Client: My target is an N-acetylmuramoyl-L-alanine amidase from Actinomycetota, possibly a single domain of it: MAAYSLRHYGEDTYVLSDPKVIVEHYTETADALGAFNTFAPDVPDSEFHELPNTCAHFLIEPDGRIDQLVALQLRCRHTTGLNWTAIGIENVGLSDRAILANPVQLAASLRLTRWLRCRYPIALRNVIGHNESLSSPYHHDRVPAFQHQTHSDFNHADMNRYRAQLARLSC

The starting design is a 63-residue minibinder: MEEKKVEIKTVDEAFDKIQEFMEEGLREGEKVVVVLPEKEGKIYVILFPSTREFLKAVASGEI

Here is the predicted structure of the unmutated complex.
């Protein structure tokens, strides 16, 4: 993670100090096992062929189970341009709509995200979907090929629905 | 290291406990710490010392 951070952010470190962003993802898998099979191999990622592989700090399962995989003091590679300052939350499911339509899973995701944003603190506007990554004021990458890279998970419309519900949960 | 399971009363206390387990002296990327959904007013937090032990517990229906 330190070599990746030096290459992409100019920082020879793997420490996540003072995170400013939370990124919501979906796994594009039906269950937690599918997500673990993606993250567990210590191999170059299948999309960009870089080390370390993709990961997440937390996994939110369809039954409301929450799994922490990476300590909050550590960087995790989940969002191009934001890994230097972002906590990654992976919601197990096949689409934004599937996550938003599951009240048990969504409640668990919202409760964890509220706890995280109150702890640092992190402003509600900096709780974003992966698809919103390019519009973050914290987004940067020193590698030109990655300066405009994003993914389709949690687009602006669906993430507005998520943030509206998150805003109802006080610190 | 061995699996640890503790009973917690509130969601915020569960999130505090998961951080405590994540900060224990095991190497990163090996352990998984789990918060089970509230059932009958109780929340369990479980430290699995490895991904293998976590996946075994899921596959057996233990969690």
């Amino acid at each position: 993670m330190a070599a990746y951070s030096l290459r992409h952010y100019g920082e020879d470190t793997y420490v996540l100090s003072d995170p400013k962003v939370i990124v919501e993802h979906y796994t594009e898998t039906a269950d937690a096992l599918g997500a673990f099979n993606t993250f567990a191999p210590d191999v170059p990622d299948s999309e960009f062929h870089e080390l370390p592989n993709t990961c997440a700090h937390f996994l939110i399962e369809p039954d409301g189970r929450i799994d922490q995989l990476v300590a909050l003091q550590l960087r995790c590679r989940h969002t191009t341009g934001l890994n230097w300052t972002a906590i990654g939350i992976e919601n197990v499911g096949l689409s934004d709509r599937a996550i938003l339509a599951n009240p048990v899973q969504l409640a668990a995701s919202l409760r964890l995200t509220r706890w995280l944003r109150c702890r640092y603190p992190i402003a509600l506007r900096n709780v974003i979907g992966h698809n919103e990554s390019l519009s973050s004021p914290y987004h940067h990458d020193r590698v030109p090929a990655f300066q405009h890279q994003t993914h389709s998970d949690f687009n602006h419309a669906d993430m507005n629905r998520y943030r509206a519900q998150l805003a109802r949960l006080s610190c | 290291m061995e699996e640890k399971k503790v009973e917690i009363k509130t969601v915020d206390e569960a999130f505090d406990k998961i951080q405590e387990f994540m900060e224990e002296g095991l190497r990163e990327g090996e352990k998984v710490v789990v918060v089970l959904p509230e059932k009958e007013g109780k929340i369990y937090v479980i430290l699995f010392p490895s991904t293998r032990e976590f996946l075994k517990a899921v596959a057996s229906g233990e969690i």

Where does it sit?

Consultant: The binder's first helix crosses a mixed greasy and polar surface. Its Phe15 nestles among target Ile66, Arg111, Leu112 and Trp115, its Asp12 pairs with target Arg114, and its Gln19 hydrogen-bonds to target Gln68. The binder's second strand makes backbone hydrogen bonds to target Ile66 and Gln68, and its second helix covers target Phe36. Every structure and binding effect discussed here is computed, not measured.

Client: The first step is Glu23→Arg, in the first helix. What happens?

Consultant: Glu23 hydrogen-bonds to target Gln73. With the swap, predicted affinity stays about the same. The hydrogen bond goes, the arginine lies near the like charge of target Arg119, and binder Glu28 leaves target Leu74, so this edge probably contributes little. The start remains the parent sequence, the design each new swap is made on.

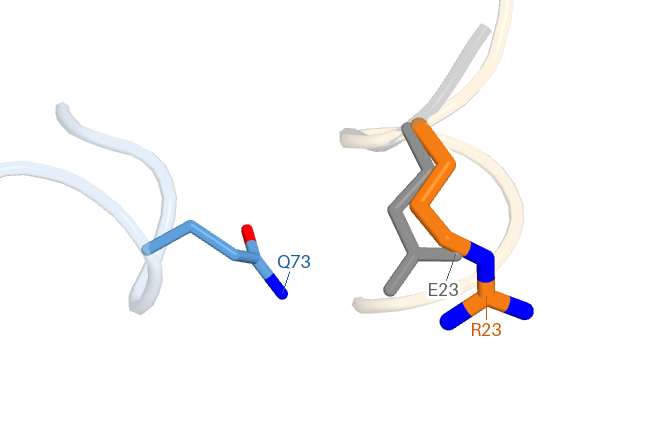
Glu23→Arg beside target Gln73, with the old side chain gray, the new one orange and the target residue blue. Only one of the repeated predictions is pictured each time, with dashes for its possible hydrogen bonds; the discussion ignores those that don't recur across predictions.

Client: What about Ile18→Val, in the same helix?

Consultant: Ile18 rests against target Gln68. The modelled interaction gets stronger, and Val18 enters the parent sequence. Valine still touches Gln68, while binder Glu28 again leaves target Leu74. These contacts don't explain the gain.

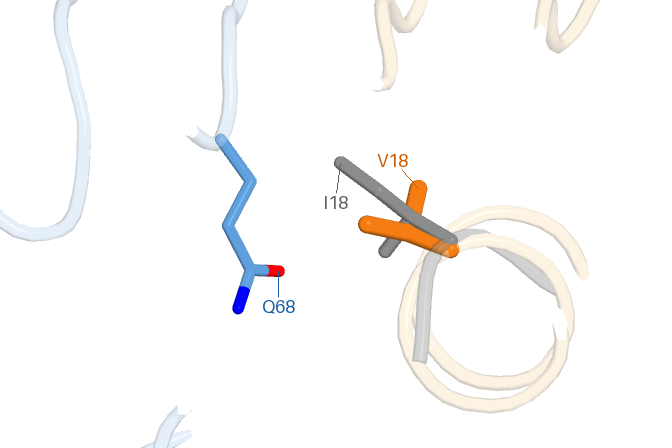
Ile18→Val beside target Gln68.

Client: And Phe54→Trp, in the second helix?

Consultant: Phe54 lies against target Phe36 and Asp67. Predicted binding is essentially unchanged, so phenylalanine stays. The larger ring also reaches target Leu59 and Leu69, and the backbone of binder Ile63 gains a hydrogen bond to target Arg65. Extra contacts need not raise predicted affinity.

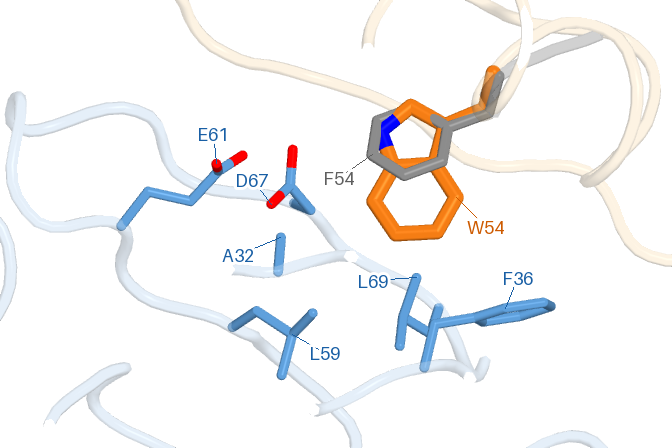
Phe54→Trp among target Ala32, Phe36, Leu59, Glu61, Asp67 and Leu69.

Client: What does Val34→Phe do in the pairing strand?

Consultant: In the parent sequence, Val34 touches target Arg65. This swap is predicted to impair binding severely. The ring contacts target Arg65 and Asp67, and binder Leu26 reaches target Ala71 and Leu74, but binder Thr51 loses target Phe36. Bulk on this strand may disturb how the rest of the binder settles.

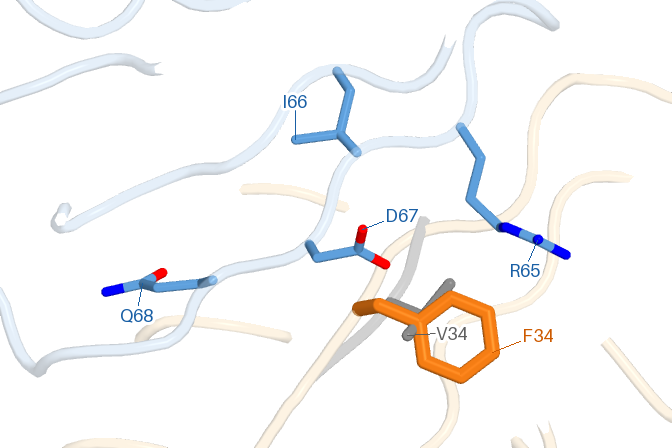
Val34→Phe with target Arg65, Ile66, Asp67 and Gln68.

Client: How about Ile63→Ala, at the binder's C-terminus?

Consultant: Ile63 leans on target Arg65. Predicted affinity decreases. Alanine makes a backbone hydrogen bond to that arginine instead, and binder Val34 loses its contact there, although binder Val58 gains target Leu33. A larger nonpolar side chain probably helps cover the arginine's hydrocarbon stem.

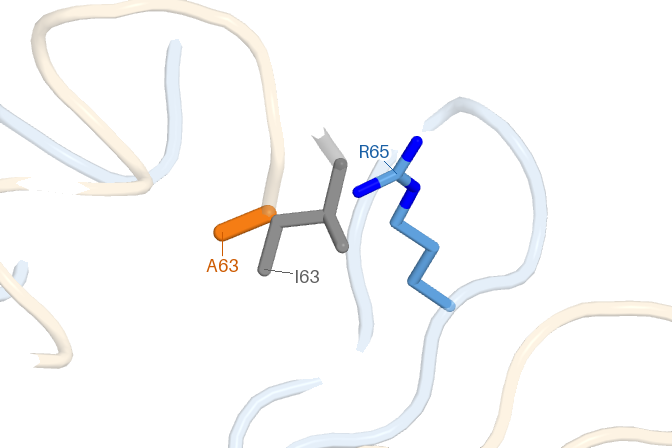
Ile63→Ala beside target Arg65.

Client: What follows from Asp12→Arg, in the first helix?

Consultant: Asp12 forms a salt bridge with target Arg114 and touches target Trp115. The modelled interaction gets much weaker. Arg12 finds no lasting partner and the binder shifts, taking its Val11 off target Arg111 and its Thr51 and Leu55 off target Phe36. The likely cause is the lost salt bridge, perhaps compounded by repulsion between arginines.

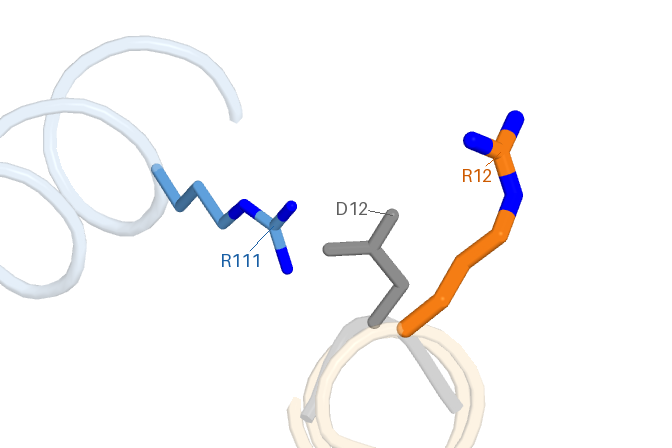
Asp12→Arg near target Arg111, with the old binder laid onto the new pose.

Client: And Glu23→Phe?

Consultant: The parent sequence still has Glu23 hydrogen-bonded to target Gln73. Predicted affinity hardly moves, and the swap is not kept. The ring only grazes Gln73, again suggesting that this hydrogen bond is dispensable.

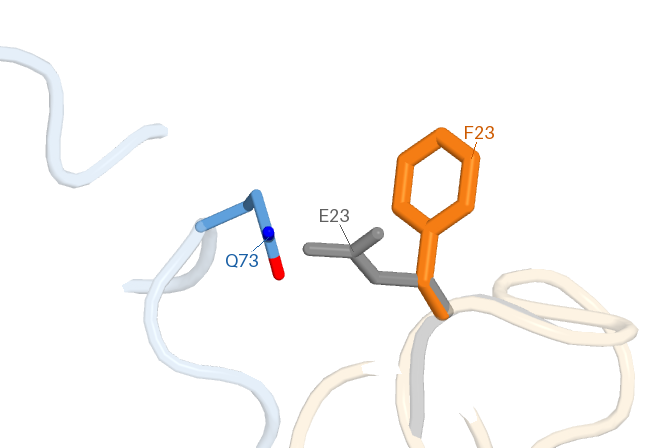
Glu23→Phe beside target Gln73.

Client: How does Asp12→Asn fare?

Consultant: It replaces the aspartate at target Arg114 and Trp115 with a neutral residue of similar size. Predicted affinity decreases sharply. Asn12 merely brushes target Arg111, and the binder moves. Its Phe15 loses target Leu112 and Trp115 and its Val18 loses target Gln68, while its Met22 and Glu23 find new partners. Since similar shape is not enough, the negative charge probably anchors this helix.

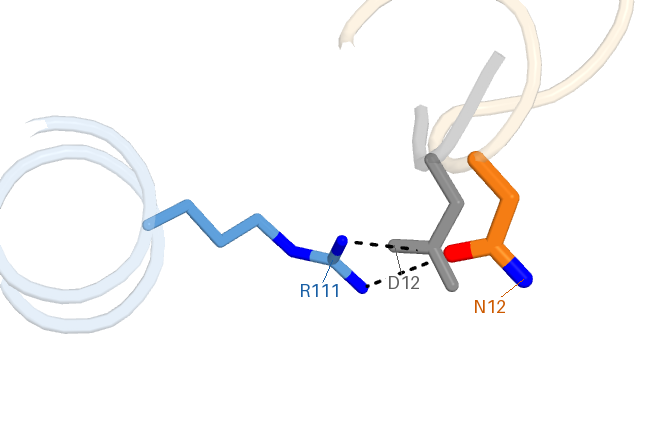
Asp12→Asn near target Arg111, with the old binder superimposed on the new pose.

Client: What about Val34→Ile?

Consultant: This adds one carbon to the valine lying on target Arg65. It is predicted to impair binding. Isoleucine also reaches target Asp67, while binder Ile63 loses its hold on Arg65. Space seems limited here, as isoleucine costs something and phenylalanine much more.

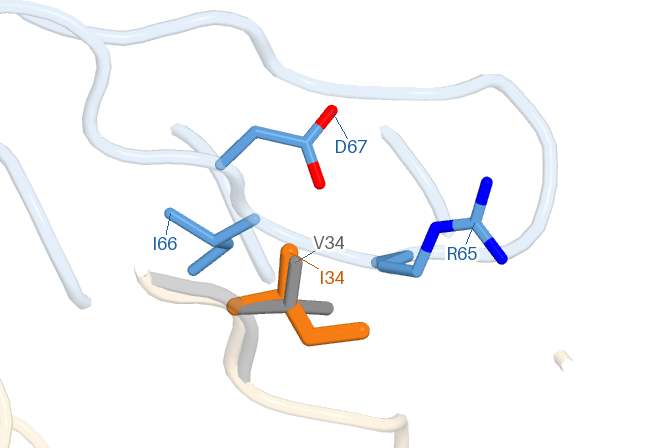
Val34→Ile with target Arg65, Ile66 and Asp67.

Client: And Pro37→Glu, farther along that strand?

Consultant: Pro37 sits against target Gly64 and Arg65. Predicted affinity increases, so the parent sequence becomes Ile18→Val/Pro37→Glu. Glu37 forms a salt bridge with target Arg65. The strand pairing also slips, with binder Val34 replacing Val33 as backbone partner of target Gln68. Binder Val33 takes over target Leu69 from binder Val32, and binder Leu26 reaches target Leu74. Proline restricts the backbone, so removing it may be what allows this arrangement.

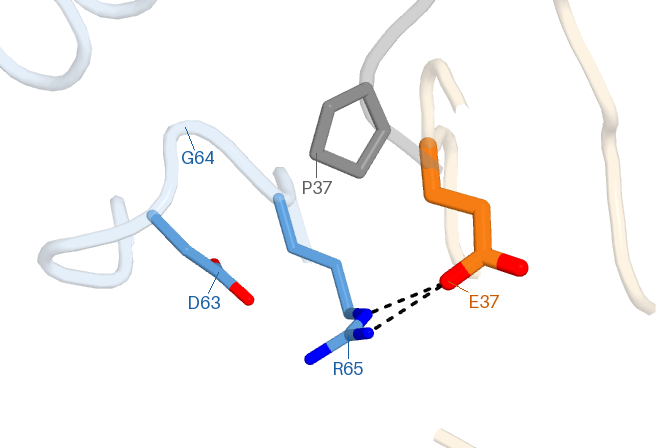
Pro37→Glu with target Asp63, Gly64 and Arg65.

Client: What if that charge is reversed, with Glu37→Lys?

Consultant: Glu37 is paired with target Arg65. The modelled interaction holds about steady, and glutamate stays. Lysine lies along Arg65, and binder Lys39 no longer sits near that like charge. Since either charge serves, the previous gain probably owes more to removing proline than to the salt bridge.

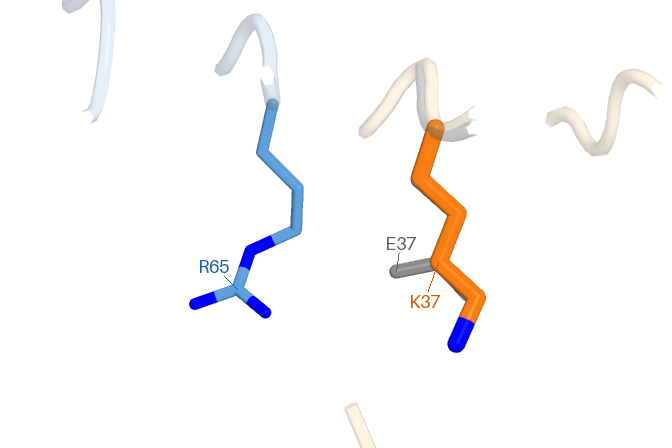
Glu37→Lys beside target Arg65.

Client: What does Val32→Ala do, in the loop before the strand?

Consultant: Val32 now only skims target Gln68 and Leu69. Predicted binding is about the same, and the parent sequence stands. Alanine keeps both faint contacts, so valine's extra carbons appear to add little.

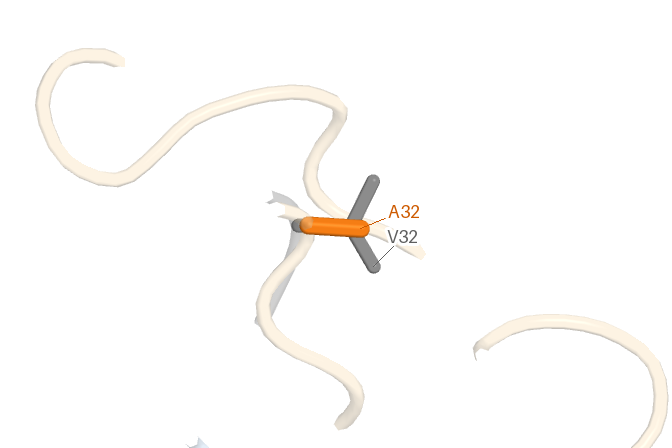
Val32→Ala, with no target residue close enough to be drawn.

Client: And Val32→Leu?

Consultant: This step starts from the same light contact with target Gln68 and Leu69. The modelled interaction gets far weaker. The binder can no longer be placed reliably, so no contacts can explain the result. Possibly the loop has room for alanine or valine but not for a longer side chain.

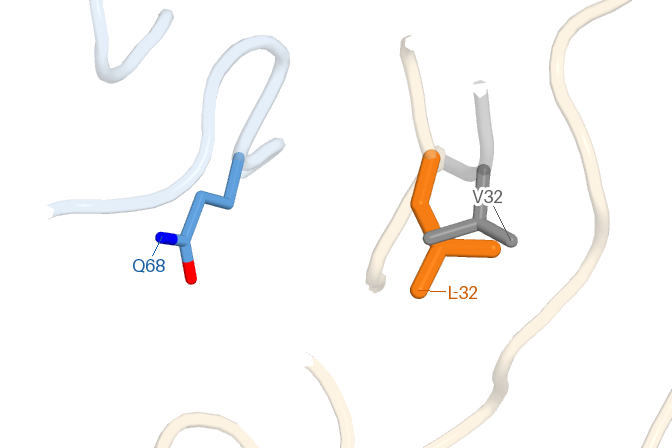
Val32→Leu near target Gln68.

Client: How about Ile63→Val?

Consultant: In the current parent sequence, Ile63 makes only glancing contact with target Arg65. Predicted affinity is little changed, so isoleucine remains. Valine rests on that arginine and may supply cover that alanine could not, though the alanine swap was made on an earlier parent sequence.

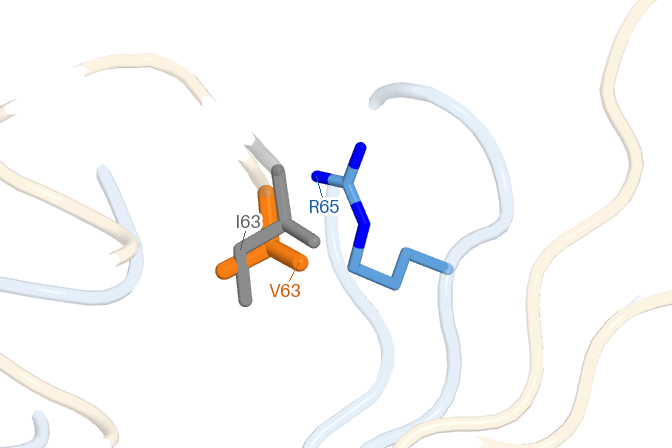
Ile63→Val beside target Arg65.

Client: What happens with Val33→Leu, on the binder's strand?

Consultant: Val33 fits against target Phe36 and Leu69. The swap is predicted to leave binding much as it is, and is not carried forward. Leucine keeps both partners, while binder Phe54 loses target Asp67 and binder Lys39 moves away from target Arg65. This greasy patch seems to accept either size.

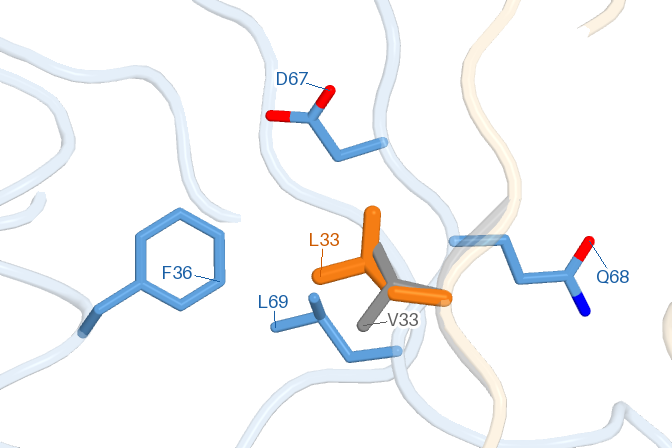
Val33→Leu among target Phe36, Asp67, Gln68 and Leu69.

Client: And Val18→Thr?

Consultant: Val18 touches target Gln68. The modelled interaction is about as strong as before, and valine stays. Threonine, similar in shape but polar, keeps the contact. Compact size may therefore matter more here than greasiness.

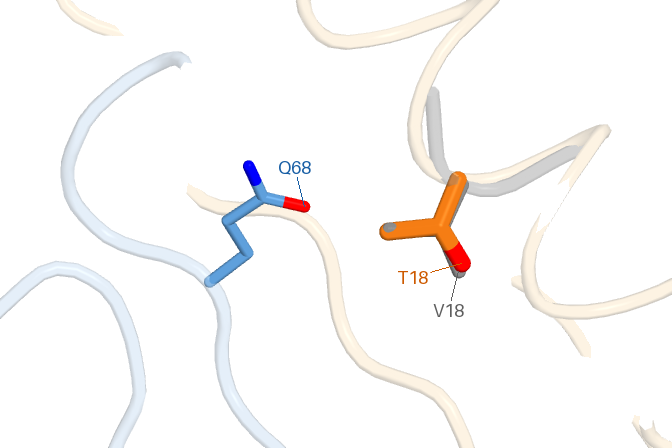
Val18→Thr beside target Gln68.

Client: Which design comes out best?

Consultant: It is Ile18→Val/Pro37→Glu, with a confidently modelled interface and a large increase in predicted affinity over the start: MEEKKVEIKTVDEAFDKVQEFMEEGLREGEKVVVVLEEKEGKIYVILFPSTREFLKAVASGEI

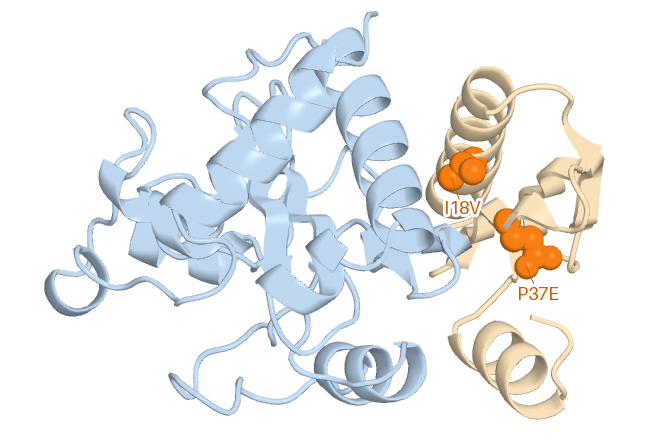
The whole final complex, with the target pale blue, the binder pale orange and the changed side chains, Val18 and Glu37, as orange spheres.

Client: So what does this target want from a binder?

Consultant: The predictions favor a first helix anchored by a negative charge at binder position 12, facing target Arg114, with compact valine or threonine at position 18. Binder Phe15 supplies an aromatic ring beside target Trp115, binder Gln19 and Met22 meet target Gln68, and binder Thr51, Phe54 and Leu55 cover target Phe36. Among these, only Phe54 is varied, so the case for the others rests on contacts alone.

They also favor a strand whose Val34 and Leu36 pair through the backbone with target Gln68 and Ile66, and whose Glu38 forms a salt bridge with target Arg111. On that strand, valine or leucine suits position 33, and glutamate or lysine is preferred to proline at 37. Binder position 23 is tolerant, while 63 takes isoleucine or valine. The swaps to avoid are those that remove the charge at 12 or put leucine at 32 and, at least in the original strand pairing, those that enlarge Val34 or trim Ile63 to alanine.